Target, a DUF6318 domain-containing protein from Arthrobacter: MPKDASLKSQQGLEAFIPYWFETVSYAYETGDLEKIKSITSPECALCNAVFEDISSWTVEERWIVGGKLQVTKIEDRYVQTTSGGYAPYIFFSQEPLSYYSSGSLEGESDGIAEPTLWIPEVHYRAGAWHMVDLARPEGAKE

Starting antibody Fv: VH: EVQLEQSGAELMKPGASVKISCKATGYSSTNSLIEWIKQRPGHSLEWIGEIFPKRGVVYYNEKVKGKVTFTADASSNTAYMQLSSLTSEDSAVYYCARGKDGYTYWGQGTTLTVSS VL: DIELTQSPATLSVTPGDSVSLSCRASQSVSNYLHWYQQKSHESPRLLIKYAKTLASGIPSRFSGSGSGTDFTLSINSVETEDFGVYFCQQRYSIPSTFGGGTKLDIK

The predicted pose of the binder on its target:
Amino acid sequence: MPKDASLKSQQGLEAFIPYWFETVSYAYETGDLEKIKSITSPECALCNAVFEDISSWTVEERWIVGGKLQVTKIEDRYVQTTSGGYAPYIFFSQEPLSYYSSGSLEGESDGIAEPTLWIPEVHYRAGAWHMVDLARPEGAKE
Amino acid sequence: EVQLEQSGAELMKPGASVKISCKATGYSSTNSLIEWIKQRPGHSLEWIGEIFPKRGVVYYNEKVKGKVTFTADASSNTAYMQLSSLTSEDSAVYYCARGKDGYTYWGQGTTLTVSS
Amino acid sequence: DIELTQSPATLSVTPGDSVSLSCRASQSVSNYLHWYQQKSHESPRLLIKYAKTLASGIPSRFSGSGSGTDFTLSINSVETEDFGVYFCQQRYSIPSTFGGGTKLDIK
């Protein structure tokens, strides 16, 4: 974890965000959820769905290839939310995912090719930042 | 089907304040960015700012800082824009719009006329 | 603030003509550039999102191209319903900004 990511400041928050996404990428690559769960609130429904996807697939002789997440932009004014956290605007992309079982390709997902806007809820608790919610604002139906 | 319904036209005196509403119907969600746009006659569109009710955060164009206040009421699925200290430069059509990628849904517009 | 310069300001054409409308940004906006159409006495309508992607329900005679600072909206074989004003918008950086518009008028 970057040293700055532990700071209770805008700098710390903006260092934490890329680290959180790198840690999700590690979880996809390895199936190991220990670290990502330690920096994510159990309240984060989207996060829990991702963790369940990883954990339910990566048992026995199954694994996931790809899915690497990359933060391409953060626009942040360090403004508190109504729940006392922070909600930086983030843009990230995700490589396509391939789901394997015993060497056979069993499924695929396109990932997120074009970075789009996401607005998380991030809280500083017990000396560390935690992802509390990750949401893509609803746009128009297209 | 999402619809954005704005409050009706306003005729106001200089120095007054006005509050314009934007109610989403046909779909109830606090997970939407609500955008506010100004268009004076014969002019282009001007982004005033946005509110994300799910987080309770607002962003204003610096050009309107101190003039404009955004609020939202989740129980009524309605967003509000208040303009204060009105001048003739505030006479315009004001739109609310919904979107993060592009604005697919627009309100019908609220015409504000500021005259003595 | 990122300024968007649209040209031409007005374009007079006959139905059936093909046209291109320009939008130039004062600095790169990557592909975070959207196009809208506004007819008289109506709210704007989304045409193109992310420089190139047609919005739902938009006829295929509309297309978009470009990235970075230089963007084009093209209309292949203009129809009478296409007359109105066209705006580009960047949502790359706060504040979001719009171009000055191009009026597409009947000759």

The site spanned target strands carrying Tyr89, Phe91, Ile119, Glu121 and Asp133, and loops carrying Thr81, Ala87 and Arg136 to Ala140. Binder residues are marked HC (heavy chain) or LC (light chain) and numbered sequentially along each; unmarked residues are the target's. Every structure and binding effect here was computed, and none was measured. Each candidate was compared with the reference, the best design so far.

## Candidate 1

After the swap of HC Arg55 to Gln, the binder likely bound far more loosely. In CDR-H2, the arginine had lain against Thr81, Ala87, Ile119 and Pro120, hydrogen-bonded to target backbone and formed salt bridges with Glu121 and Asp133. The candidate could not be placed reliably. A shorter polar side chain probably replaced neither the nonpolar coverage nor the charge pairing.

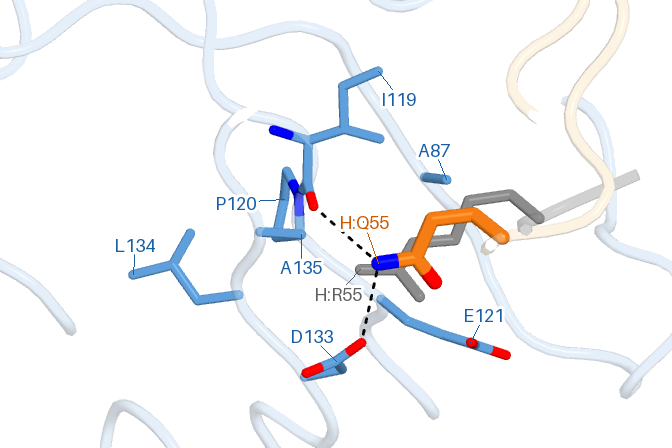
HC Arg55 to Gln near Ile119, Glu121 and Asp133, with the old side chain gray, the new one orange and target residues blue. Dashes in these pictures mark polar contacts in a single prediction; only those that persist from model to model count as bonds in the text.

## Candidate 2

Carrying HC Phe52 to Tyr and HC Arg55 to Leu, the binder was probably about as strong as the reference. The tyrosine rested on Ile119 and Pro137 as before. Leucine gave up the salt bridges but still touched Thr81 and Glu121, while HC Tyr59 gained a hydrogen bond to the Ala87 backbone. In this pairing the charge was dispensable, perhaps because nonpolar packing compensated.

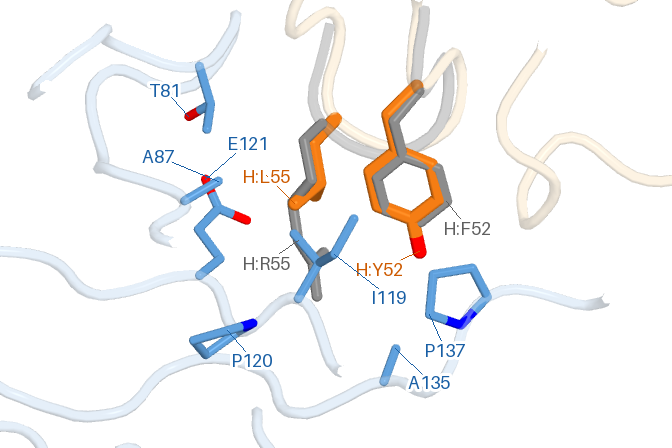
HC Arg55 to Leu and HC Phe52 to Tyr near Thr81, Ile119 and Pro137.

## Candidate 3

Following HC Val57 to Ile, predicted binding was enhanced. Valine had touched only Thr81, whereas isoleucine also reached Ala87, its extra carbon probably filling a small nonpolar gap beside CDR-H2. This became the reference.

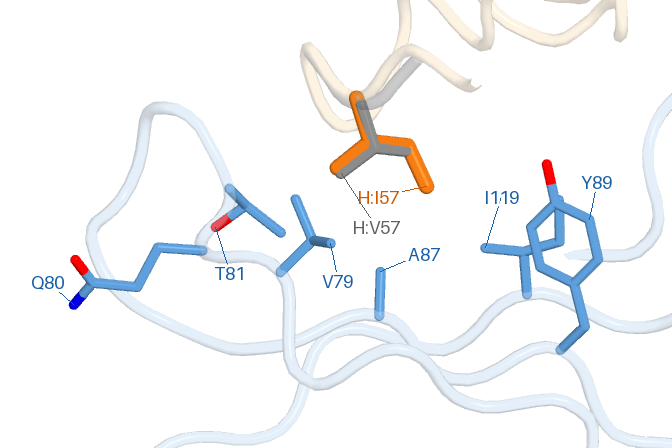
HC Val57 to Ile near Thr81 and Ala87.

## Candidate 4

The model suggested that HC Ile57 to Val with HC Thr104 to Ile left affinity lower than before. The Ala87 contact disappeared, although HC Ile104 in CDR-H3 picked up Ala140 and LC Tyr32 bonded to Thr72. The decline fitted the earlier result at HC 57, though the second swap may have contributed.

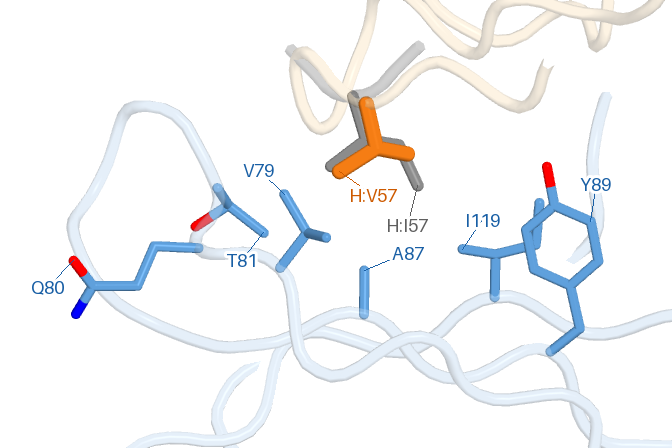
HC Ile57 to Val near Thr81 and Ala87.

## Candidate 5

Modeling suggested that, upon HC Glu50 to Lys and LC Ile94 to Trp, the binder lost much of its affinity. The glutamate had hydrogen-bonded to Tyr89, and the CDR-L3 isoleucine had sat against Tyr89 and Glu75. No dependable complex emerged. Either the charge reversal or the bulky indole could have disrupted the fit around Tyr89.

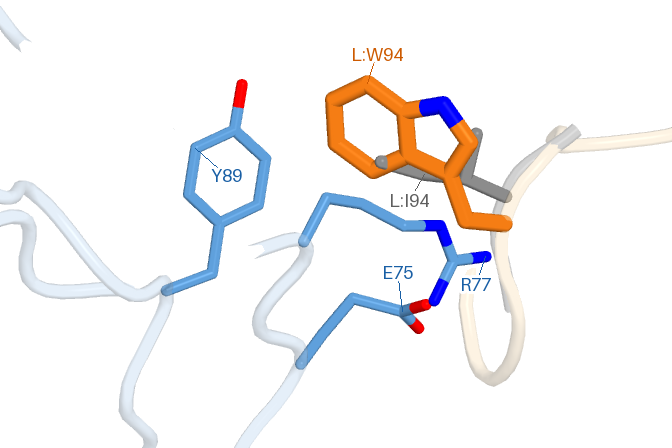
LC Ile94 to Trp near Glu75, Arg77 and Tyr89, laid onto the earlier design's pose.

## Candidate 6

Given LC Asn31 to Pro and LC Tyr32 to Arg, the binder was expected to bind no differently. Neither residue at LC 31 engaged the target consistently. The arginine kept the tyrosine's contact with Phe91 but lost Pro115, suggesting that this CDR-L1 position did not require a ring. The reference stood.

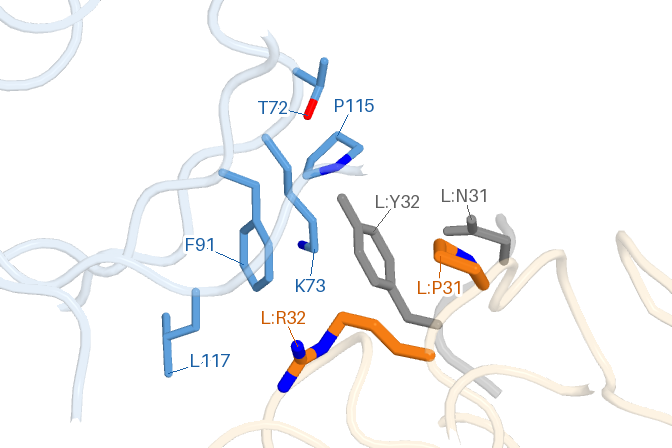
LC Tyr32 to Arg and LC Asn31 to Pro near Phe91 and Pro115.

## Candidate 7

After HC Tyr105 to Trp and LC Ser56 to Asn, the binder likely bound much as before. The tyrosine had leaned on Gly139, but tryptophan found no stable partner, and LC 56 had none either way. LC Ile94 gained contact with Arg77. Both swapped positions appeared peripheral.

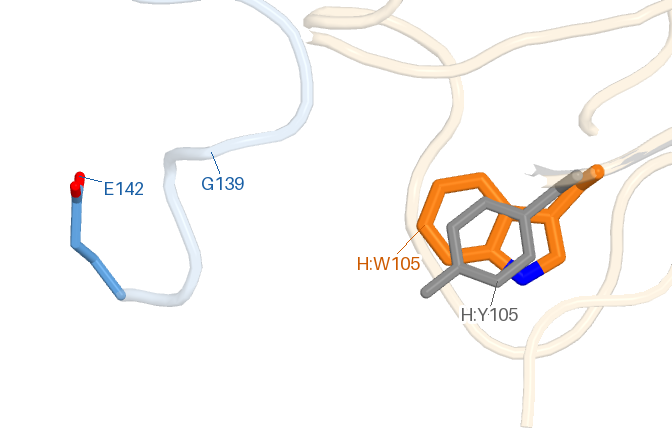
HC Tyr105 to Trp near Gly139 and Glu142.

## Candidate 8

Carrying HC Tyr105 to Glu, the binder was probably no stronger or weaker than the reference. Glutamate lost Gly139 and only grazed Ala140. Hydrogen bonds appeared from LC Tyr32 to Thr72 and LC Thr53 to Glu114, without a net gain. With both ring and acid tolerated, HC 105 seemed to contribute little.

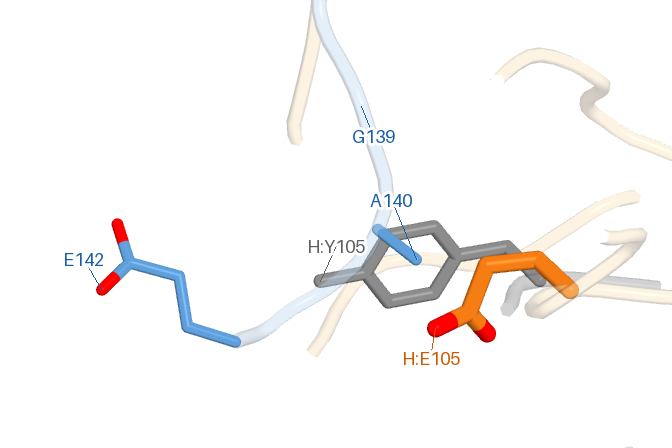
HC Tyr105 to Glu near Gly139 and Ala140.

## Candidate 9

Following HC Leu33 to Gly, predicted binding was sharply reduced. This CDR-H1 leucine had nestled against Ile119 and Pro137, and without it the binding arrangement became uncertain. Removing the side chain probably opened a cavity in a hydrophobic patch, and may also have loosened the loop.

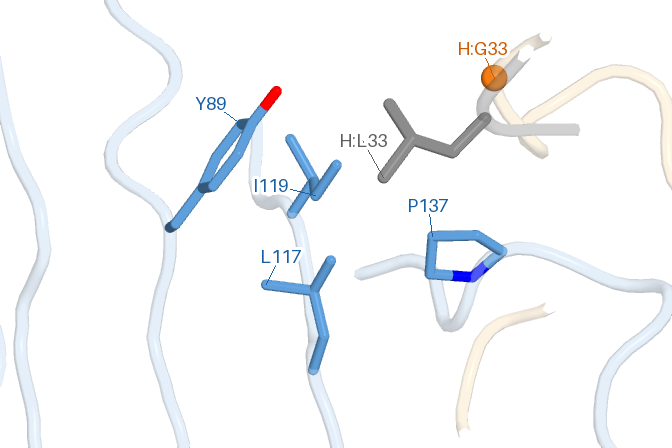
HC Leu33 to Gly near Ile119 and Pro137, laid onto the earlier design's pose.

## Candidate 10

The model suggested that HC Tyr27 to Phe with HC Thr104 to Asp left affinity higher than before. Phenylalanine kept the contact with Glu138, and aspartate merely brushed Gly139 and Ala140. More changed nearby: HC Leu33 reached Tyr89, HC Phe52 reached Ala135, HC Arg98 met Glu138, and HC Lys100 no longer lay beside the like-charged Arg136. Closer seating and less repulsion may explain the gain, but neither swap was tested alone. Both entered the reference.

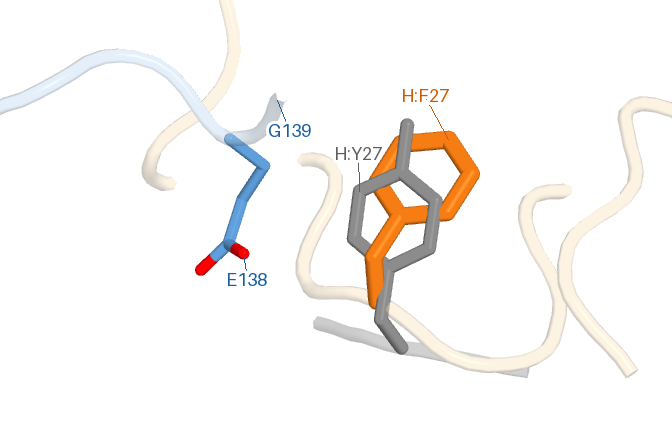
HC Tyr27 to Phe near Glu138 and Gly139.

## Candidate 11

Modeling suggested that, upon HC Ser28 to Asp and HC Arg55 to Thr, the binder suffered a large loss of affinity. The serine had only skimmed Glu138, whereas the arginine had spanned from Thr81 to Asp133. The new complex could not be modeled with confidence. Threonine was plausibly too small and polar, though an acid near Glu138 could also have hurt.

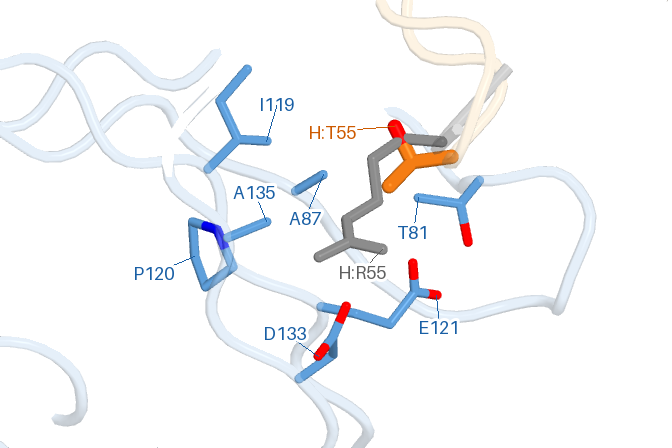
HC Arg55 to Thr near Thr81, Ile119, Glu121 and Asp133.

## Candidate 12

Given HC Arg55 to Tyr and LC Ile94 to Met, the binder was predicted to bind better. Tyrosine covered the same residues as arginine, added Ala135, and traded the salt bridges for a hydrogen bond to Asp133. Methionine touched Arg77, as isoleucine had. HC Lys100 and HC Asp101 gained Leu117 and Thr116 respectively, while HC Lys54 lost Ala135. A broad ring with a polar tip seemed suited to this nonpolar surface edged by acids, although its share was not isolated. Both swaps were carried forward.

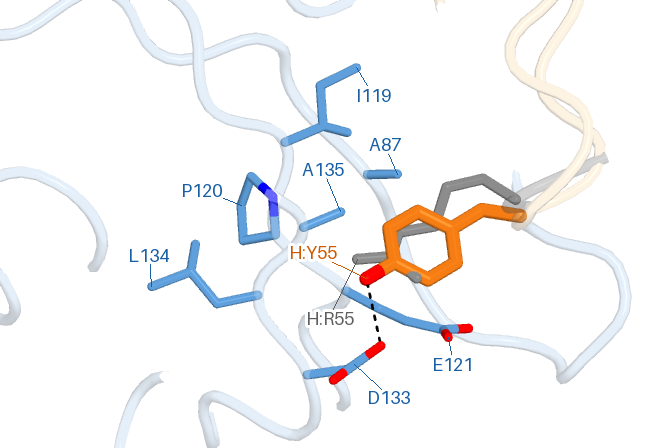
HC Arg55 to Tyr near Ile119, Glu121, Asp133 and Ala135.

## Candidate 13

After HC Tyr55 to Asn, the binder likely bound far more loosely. Asparagine retained only the Thr81 contact and the backbone hydrogen bond with Thr82. HC Ile57 also lost Ala87, HC Phe27 lost Glu138, and HC Asn31 lost its bond to the Arg136 backbone. This spread suggested that HC 55 helped seat both CDR-H1 and CDR-H2.

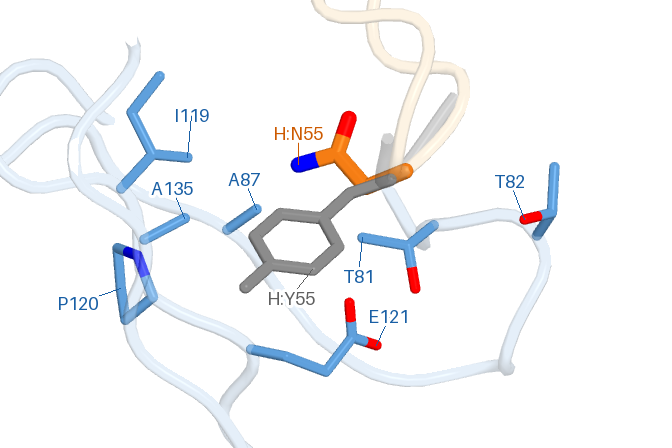
HC Tyr55 to Asn near Thr81, Thr82 and Ile119.

## Candidate 14

Carrying HC Lys100 to Gly and LC Tyr32 to Phe, the binder was probably on a par with the reference. Lysine had run along Leu117 and Pro137 to Gly139, bonding to the Pro137 backbone; glycine only grazed Phe91 and Leu117. Phenylalanine kept Lys73, Phe91 and Pro115 but lost the hydrogen bond to Thr72. HC Ser28 gained a backbone bond to Glu138, but the contacts did not explain why the losses cost so little. Neither swap was kept.

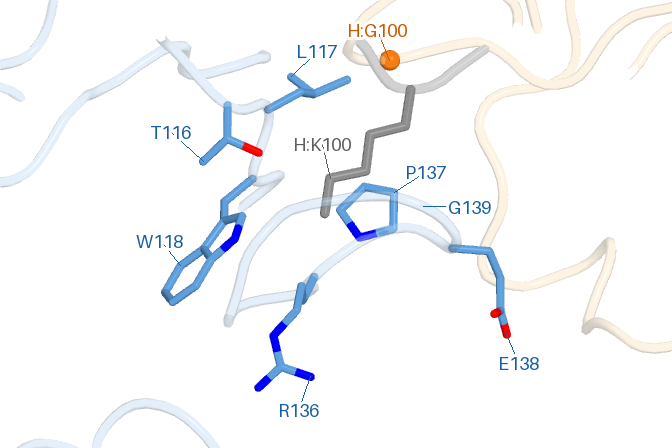
HC Lys100 to Gly near Leu117, Pro137 and Glu138.

## The resulting design

Candidate 12 was the best overall: VH: EVQLEQSGAELMKPGASVKISCKATGFSSTNSLIEWIKQRPGHSLEWIGEIFPKYGIVYYNEKVKGKVTFTADASSNTAYMQLSSLTSEDSAVYYCARGKDGYDYWGQGTTLTVSS VL: DIELTQSPATLSVTPGDSVSLSCRASQSVSNYLHWYQQKSHESPRLLIKYAKTLASGIPSRFSGSGSGTDFTLSINSVETEDFGVYFCQQRYSMPSTFGGGTKLDIK

It carried HC Phe27, HC Tyr55, HC Ile57, HC Asp104 and LC Met94, and was predicted to bind far better than the start, with a confidently modeled interface.

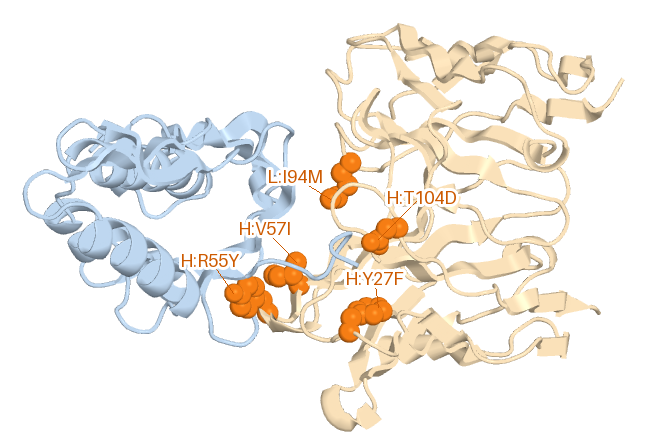
The whole final complex, with the target pale blue, the binder pale orange and side chains that differ from the start as orange spheres.

## What the target wanted

The predictions favored a large side chain with nonpolar surface at HC 55, lying across Thr81, Ala87 and Ile119. Tyrosine reaching Asp133 featured in the best design, and arginine and leucine were workable, whereas every candidate with Gln, Asn or Thr there fared far worse. They also favored isoleucine over valine at HC 57 and a hydrophobic side chain at HC 33, with an aromatic ring retained at HC 52 against Ile119 and Pro137. HC Phe27 and HC Asp104 were supported only as a pair, and LC Met94 only alongside HC Tyr55.

HC 100, HC 105, LC 31, LC 32 and LC 56 tolerated the swaps tried. Besides smaller polar residues at HC 55, the predictions argued against glycine at HC 33 and against combining HC Lys50 with LC Trp94, which removed the glutamate that hydrogen-bonded to Tyr89.